# A nanobody against RelE

The surface this nanobody covers on the bacterial toxin RelE is mostly helical, with charged side chains surrounding a patch of leucines and a tyrosine. All structures and outcomes here come from computation, with no experimental measurement.

Target: MSPRLFKTKRFSMQVGKAWIDDDELREAFTEMLNGQGDNLGGGVWKKRLNANRHRSIVLAKGGHYWIYQFLYAKKDQSNISPRQLADLRKLAKTYGGLTEMEIQRLLDMKEFVEIPHE

Starting nanobody: QVQLVESGGGLVQAGDSLTLSCAASGRTKSIYTTGWFRQHPGKEREFVASIWRVLSVKYYADSVKGRFTISRDDVKNMVYLQMNSLKPEDTAVYYCAAQEYFGNWSDPDEYDYWGQGTQVTVSS

This is the structural model for those sequences.
């Protein structure tokens, strides 16, 4: 089953303010699929952006769903805290259990935005 | 702007049940997560339970899992905490809190709105 890529409402606001477009997000996602990111375990991934190298993205992966969660600047935070990581791992597990109807509900309510790829 | 008001606290005996209520008003459609926290005397607030507004996704602290149940009524803008098999160590002020944007749900600093709290006292 092909991976599907999303960003949260919070993440959408963050990348909008930073002028980071979906092309850069697709590039980062493809690189992570090819092993070019920090796999923090439990479905949590971290990667520095190519065109915005002072910024990093955090994703939660559950099943074939990949969801960009938040964006942070290197100067503000050098790593994800243990509390953040524990919550993100539980979130990734939650995402892996979502039905297609529940994903559609999140899209309809504008809590998720899908990033088309391929 | 969201306002939260807790109710339903009181004095009960160990083993009893109690239901806390959180009434939300204002821009309630902007809420992503509603959570319950508690503060024991002389300690910092700790996470108890949370529920998403859009989906019925729930998270619980290990210390209450299996005893407490969080639920919501979207028509009434209410969130409830059903507390069963209460123990003296559950004695605390219980706070309802809400996040506008999804964040770290176990961290009280990630919550934007807070109620004033309701006292729960469990005697042995």
């Amino acid at each position: 089953m092909s991976p599907r890529l999303f960003k949260t409402k919070r993440f959408s606001m963050q990348v909008g303010k930073a002028w980071i477009d979906d092309d850069e997000l697709r590039e980062a996602f493809t690189e992570m699929l090819n092993g070019q990111g920090d796999n923090l375990g439990g479905g949590v991934w971290k990667k520095r952006l190519n065109a915005n190298r002072h910024r990093s993205i955090v994703l939660a992966k559950g099943g074939h769903y990949w969801i960009y969660q938040f964006l942070y600047a290197k100067k503000d935070q050098s790593n994800i805290s243990p509390r953040q990581l524990a919550d993100l791992r539980k979130l990734a597990k939650t995402y892996g259990g979502l039905t297609e109807m529940e994903i559609q509900r999140l899209l309809d309510m504008k809590e998720f935005v899908e990033i088309p790829h391929e | 702007q969201v306002q939260l008001v807790e109710s339903g606290g009181g004095l009960v005996q160990a083993g009893d049940s109690l239901t806390l209520s959180c009434a939300a008003s204002g821009r309630t459609k902007s809420i992503y997560t509603t959570g319950w926290f508690r503060q024991h005397p002389g300690k910092e607030r700790e996470f108890v339970a949370s529920i998403w507004r859009v989906l019925s996704v729930k998270y619980y602290a290990d210390s209450v899992k299996g005893r407490f149940t969080i639920s919501r009524d979207d028509v009434k803008n209410m969130v409830y905490l059903q507390m069963n098999s209460l123990k003296p160590e559950d004695t605390a002020v219980y706070y309802c809190a809400a996040q506008e944007y999804f964040g770290n749900w176990s961290d009280p600093d990630e919550y934007d709105y807070w109620g004033q709290g309701t006292q729960v006292t469990v005697s042995s």

Numbering is sequential along each chain and follows no antibody scheme. Mutations are always in the binder, and each step is compared with the template, the best design so far.

## CDR3 and CDR2 against the helices

Q: Binder F102 touches target L91 and hydrogen-bonds through its backbone to target R10, while S106 bonds to target D87. What does F102Y/S106G do?

A: It ranks far worse. Y102 trades those contacts for target E111, and G106 keeps only a backbone bond to D87. The added tyrosine hydroxyl or the missing serine hydroxyl may be responsible.

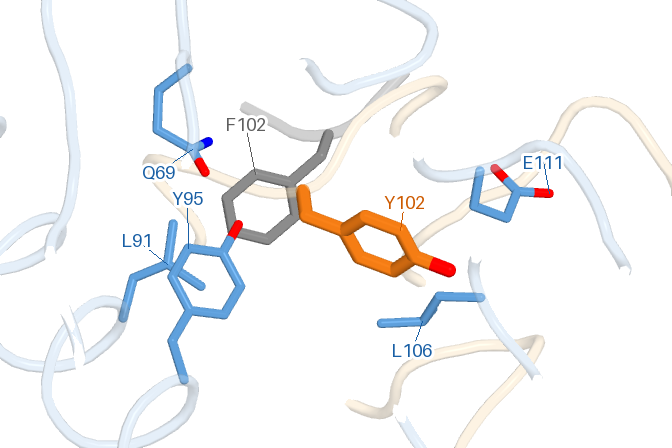
F102Y near target L91, Y95 and E111, with the old side chain gray, the new one orange and target residues blue. In every panel, a dashed line is a polar contact in that particular model; only those that persist from model to model count as bonds in the text.

Q: Binder R53 forms a salt bridge with target E111, and W105 lies against target D87, K90 and L91. How does R53Y/W105K fare?

A: Far worse, with no reliable placement on the target. One possible cause is a lysine replacing an aromatic ring beside the target's positive K90.

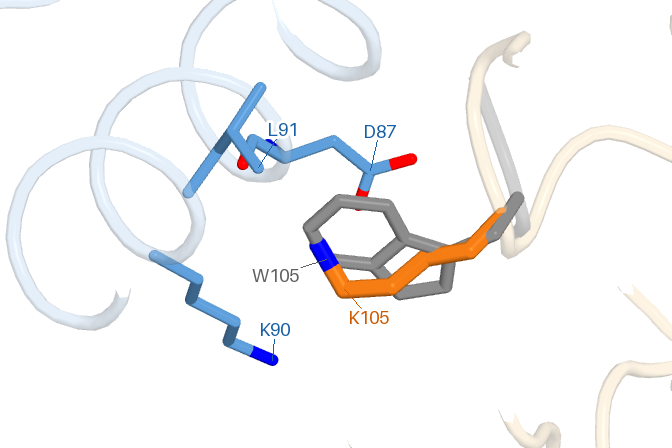
W105K near target D87, K90 and L91, with the variant overlaid on the template's pose.

Q: Binder L55 nestles against target E102, R105 and L106, while Y59 touches target K90 and hydrogen-bonds to T94. What about L55R/Y59D?

A: The pair ranks far worse, and its pose is uncertain. Both mutations put charges where largely nonpolar side chains were packing, which probably suits this surface poorly.

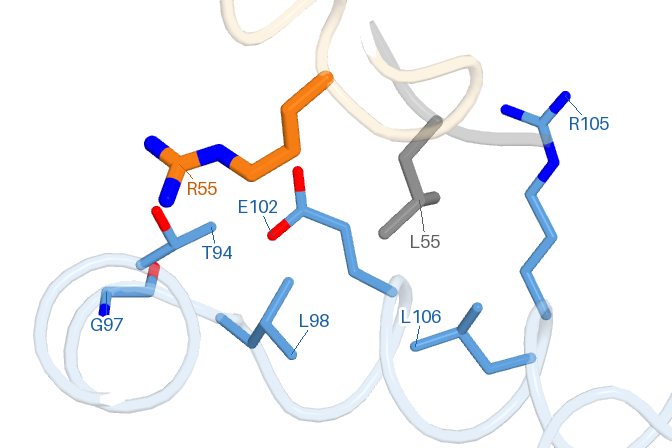
L55R near target E102, R105 and L106.

Q: Binder S106 bonds to target D87, and E110 pairs with target R10. Where does S106D/E110N rank?

A: Far below the template, without a dependable pose. An aspartate at 106 could repel target D87, although E110N also removes a charge.

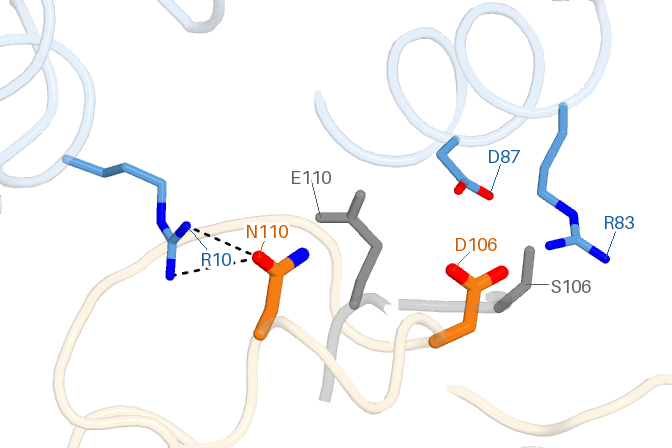
S106D/E110N with target R10, R83 and D87.

Q: Binder L55 contacts target E102, R105 and L106, and F102 contacts target R10 and L91. What follows from L55W/F102Q?

A: A far worse ranking. W55 loses target L106, while Q102 gives up L91 and hydrogen-bonds to target Y95. Binder W105 also leaves L91, so poorer hydrophobic packing is a plausible cause.

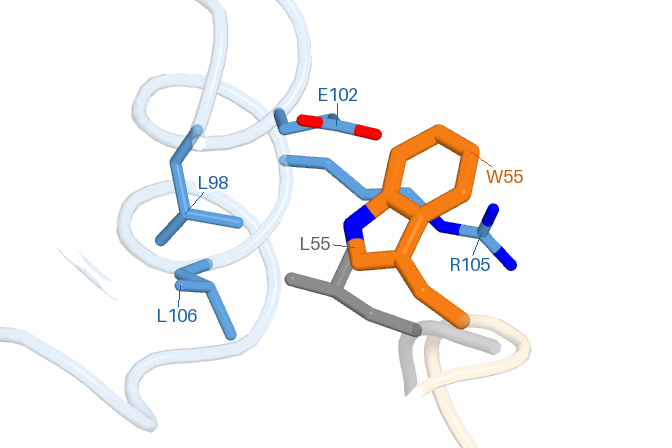
L55W near target L98, E102, R105 and L106.

Q: Binder L55 sits against target E102, R105 and L106, and V57 against target T94. How does L55F/V57T compare?

A: It ranks far worse and cannot be placed with confidence. Phenylalanine is still hydrophobic, so its shape may be the problem, or else the polarity added at 57.

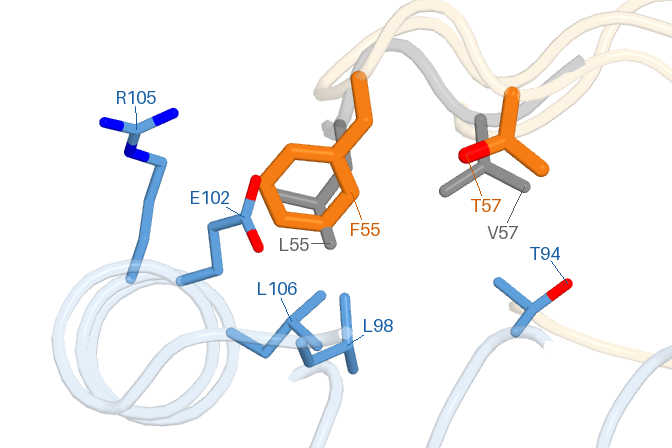
L55F/V57T with target T94, E102, R105 and L106.

## The edges of the interface

Q: Binder Y59 touches target K90 and bonds to T94, while Y101 rests on target R10 and M13. What happens with Y59F/Y101R?

A: The design ranks far worse. F59 keeps K90 but has no hydroxyl for T94, and R101 retains only M13. Backbone bonds from binder W105 and S106 to target D87 also disappear. An arginine may be unwelcome near the target's K9 and R10.

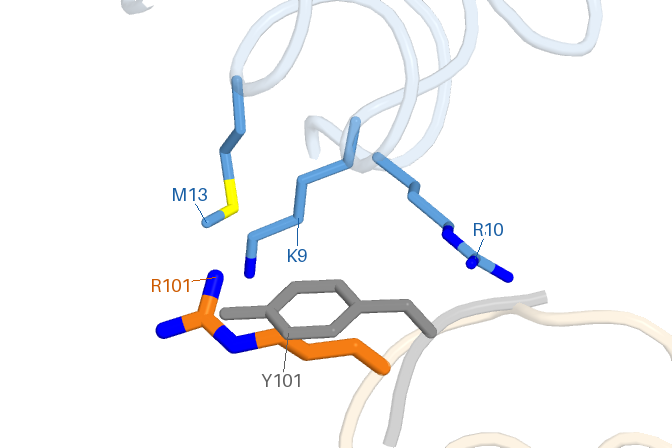
Y101R near target K9, R10 and M13.

Q: Binder L55 meets target E102, R105 and L106, and Y101 meets target R10 and M13. What is the result of L55T/Y101R?

A: It ranks far worse, and no trustworthy pose emerges. Threonine may be too short and polar to replace leucine, but Y101R, shared with the previous step, is also suspect.

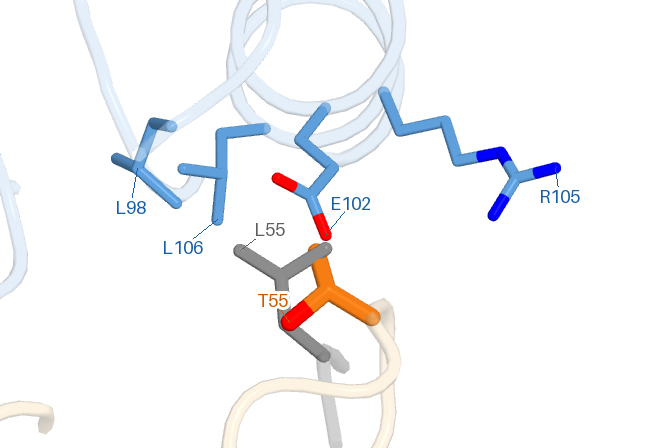
L55T near target L98, E102, R105 and L106.

Q: Binder Y32, in CDR1, touches target E111, and Y59 engages target K90 and T94. How does Y32F/Y59Q do?

A: It ranks worse. F32 still touches E111, but Q59 only grazes its partners, and several polar contacts rearrange. Losing the ring and hydroxyl at 59 is a reasonable explanation.

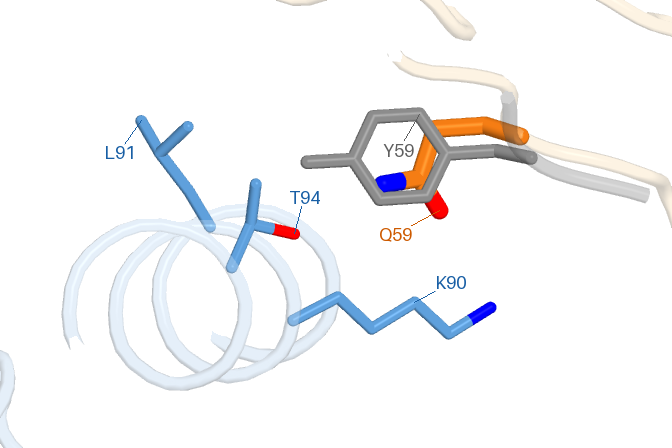
Y59Q near target K90, L91 and T94.

Q: Binder V54 contacts target R105, L106 and M109, while F102 contacts target R10 and L91. What does V54S/F102I bring?

A: The ranking is essentially unchanged, and the template stays. S54 keeps M109 and hydrogen-bonds to target R105 and E111, while I102 touches target L91 and E111. Binder R53 loses its salt bridge, so gains and losses may cancel.

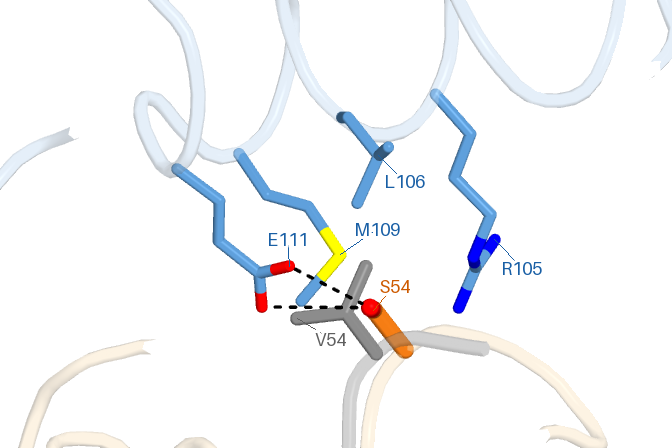
V54S near target R105, L106, M109 and E111.

Q: Binder L55 leans on target E102, R105 and L106, and V57 on target T94. Where does L55T/V57P land?

A: It ranks far worse, with its position on the target unresolved. Besides the smaller side chain at 55, proline could distort the CDR2 backbone.

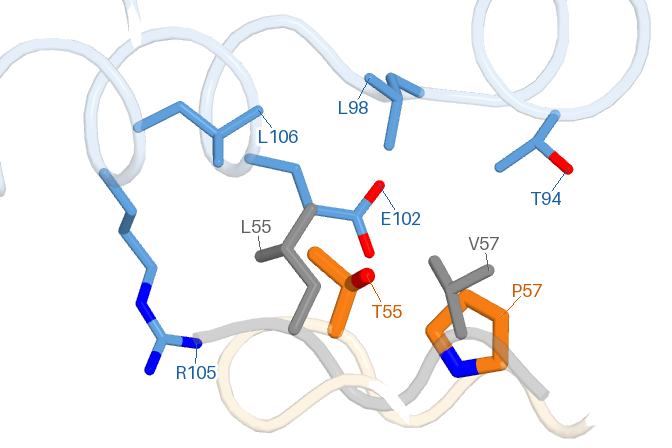
L55T/V57P with target T94, E102, R105 and L106.

## Around target E111 and D87

Q: Binder Y32 touches target E111, and F102 reaches target R10 and L91. What comes of Y32R/F102I?

A: This design ranks better and becomes the template. R32 forms a salt bridge with E111 as binder R53 loses its own, and I102 also packs against E111. The backbone of binder E100 bonds to target K9. The new charge pair may help despite R32 lying near the positive K9, but neither mutation is tested alone.

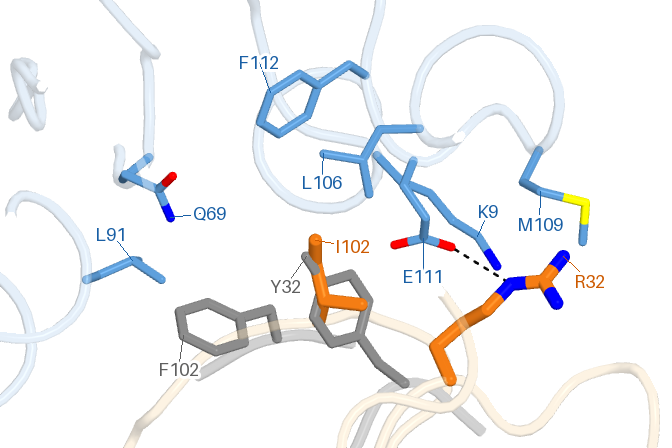
Y32R/F102I with target K9, L91, M109 and E111.

Q: Binder I102 now touches target E111, and E110 pairs with target R10. How does I102P/E110S rank?

A: Far worse. Neither new residue holds a lasting target contact, and binder E100 loses its bond to target K9. Proline may bend CDR3 unfavorably, though the serine could contribute.

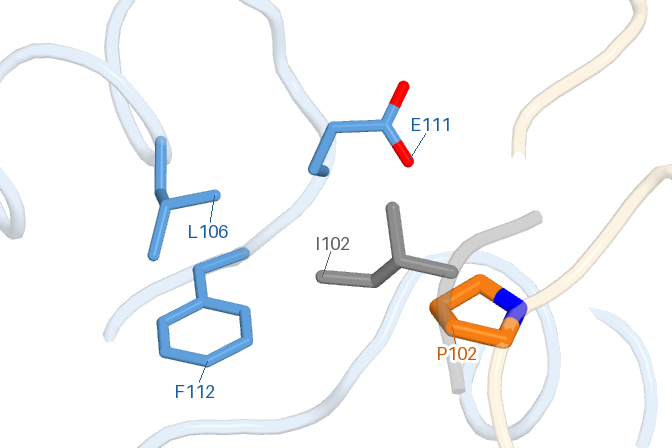
I102P near target L106, E111 and F112.

Q: Binder V57 touches target T94, while S106 bonds to target R83 and D87. What is the effect of V57G/S106D?

A: The variant ranks far worse, and the pose shifts. G57 has no stable contact, and D106 pairs with target K90 but sits near the like-charged D87. Repulsion would fit both S106D variants, although lost packing at 57 may matter too.

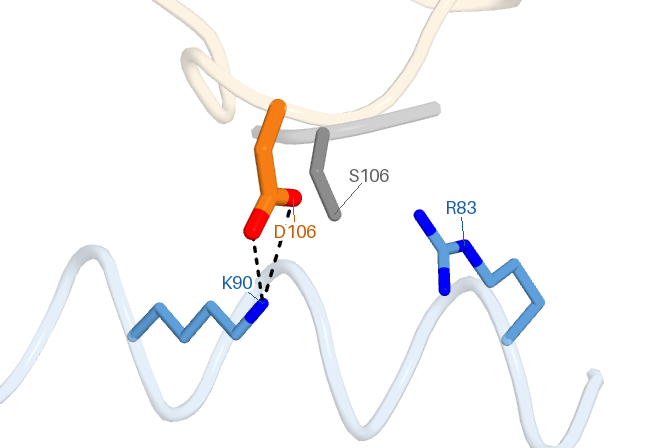
S106D near target R83 and K90, with the template overlaid on the variant's pose.

Q: Binder W105 now contacts target F70, Q84, D87 and L88, and E110 pairs with target R10. What does W105F/E110D do?

A: It ranks better and is carried forward. F105 packs against target D87 and K90 and bonds to D87 through its backbone, while D110 loses the salt bridge. Binder Y59 gains target L91, and N104 bonds to the backbone of target Q84. The smaller ring may seat CDR3 better, though the two mutations are not separated.

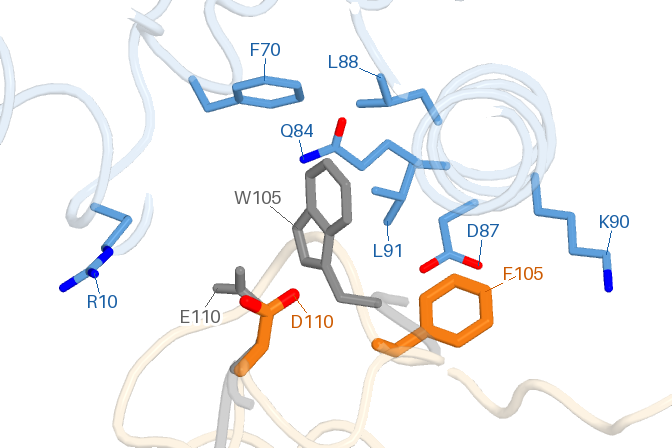
W105F/E110D with target R10, F70, D87, L88 and K90.

## What this surface asks of a binder

The best design carries Y32R/F102I/W105F/E110D. It ranks far better than the start and has a confidently predicted interface.

Final nanobody: QVQLVESGGGLVQAGDSLTLSCAASGRTKSIRTTGWFRQHPGKEREFVASIWRVLSVKYYADSVKGRFTISRDDVKNMVYLQMNSLKPEDTAVYYCAAQEYIGNFSDPDDYDYWGQGTQVTVSS

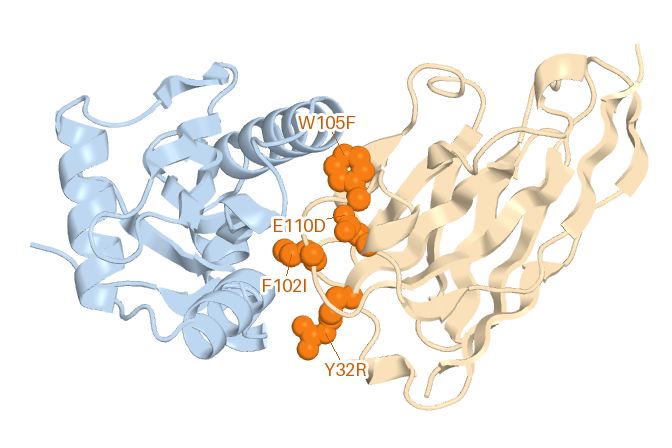
The final complex, with the target pale blue, the binder pale orange and side chains that differ from the start as orange spheres.

Because mutations come in pairs, preferences at single positions are inferences. In CDR2, the predictions favor leucine at 55 against target E102, R105 and L106, valine at 57 against T94, and tyrosine at 59, whose ring and hydroxyl suit K90, L91 and T94. Binder W52 and V54 add nonpolar contact with target Y95, L106 and M109.

Near target E111, the predictions favor arginine at 32 together with isoleucine at 102, while Y101 rests on target R10. Around target D87, they favor phenylalanine at 105 and serine at 106, with binder D107 pairing with target R83. The salt bridges from binder positions 53 and 110 appear dispensable.

The changes to avoid, on these predictions, are larger or polar replacements for L55, proline at 57 or 102, positive charge at 101 or 105, and aspartate at 106.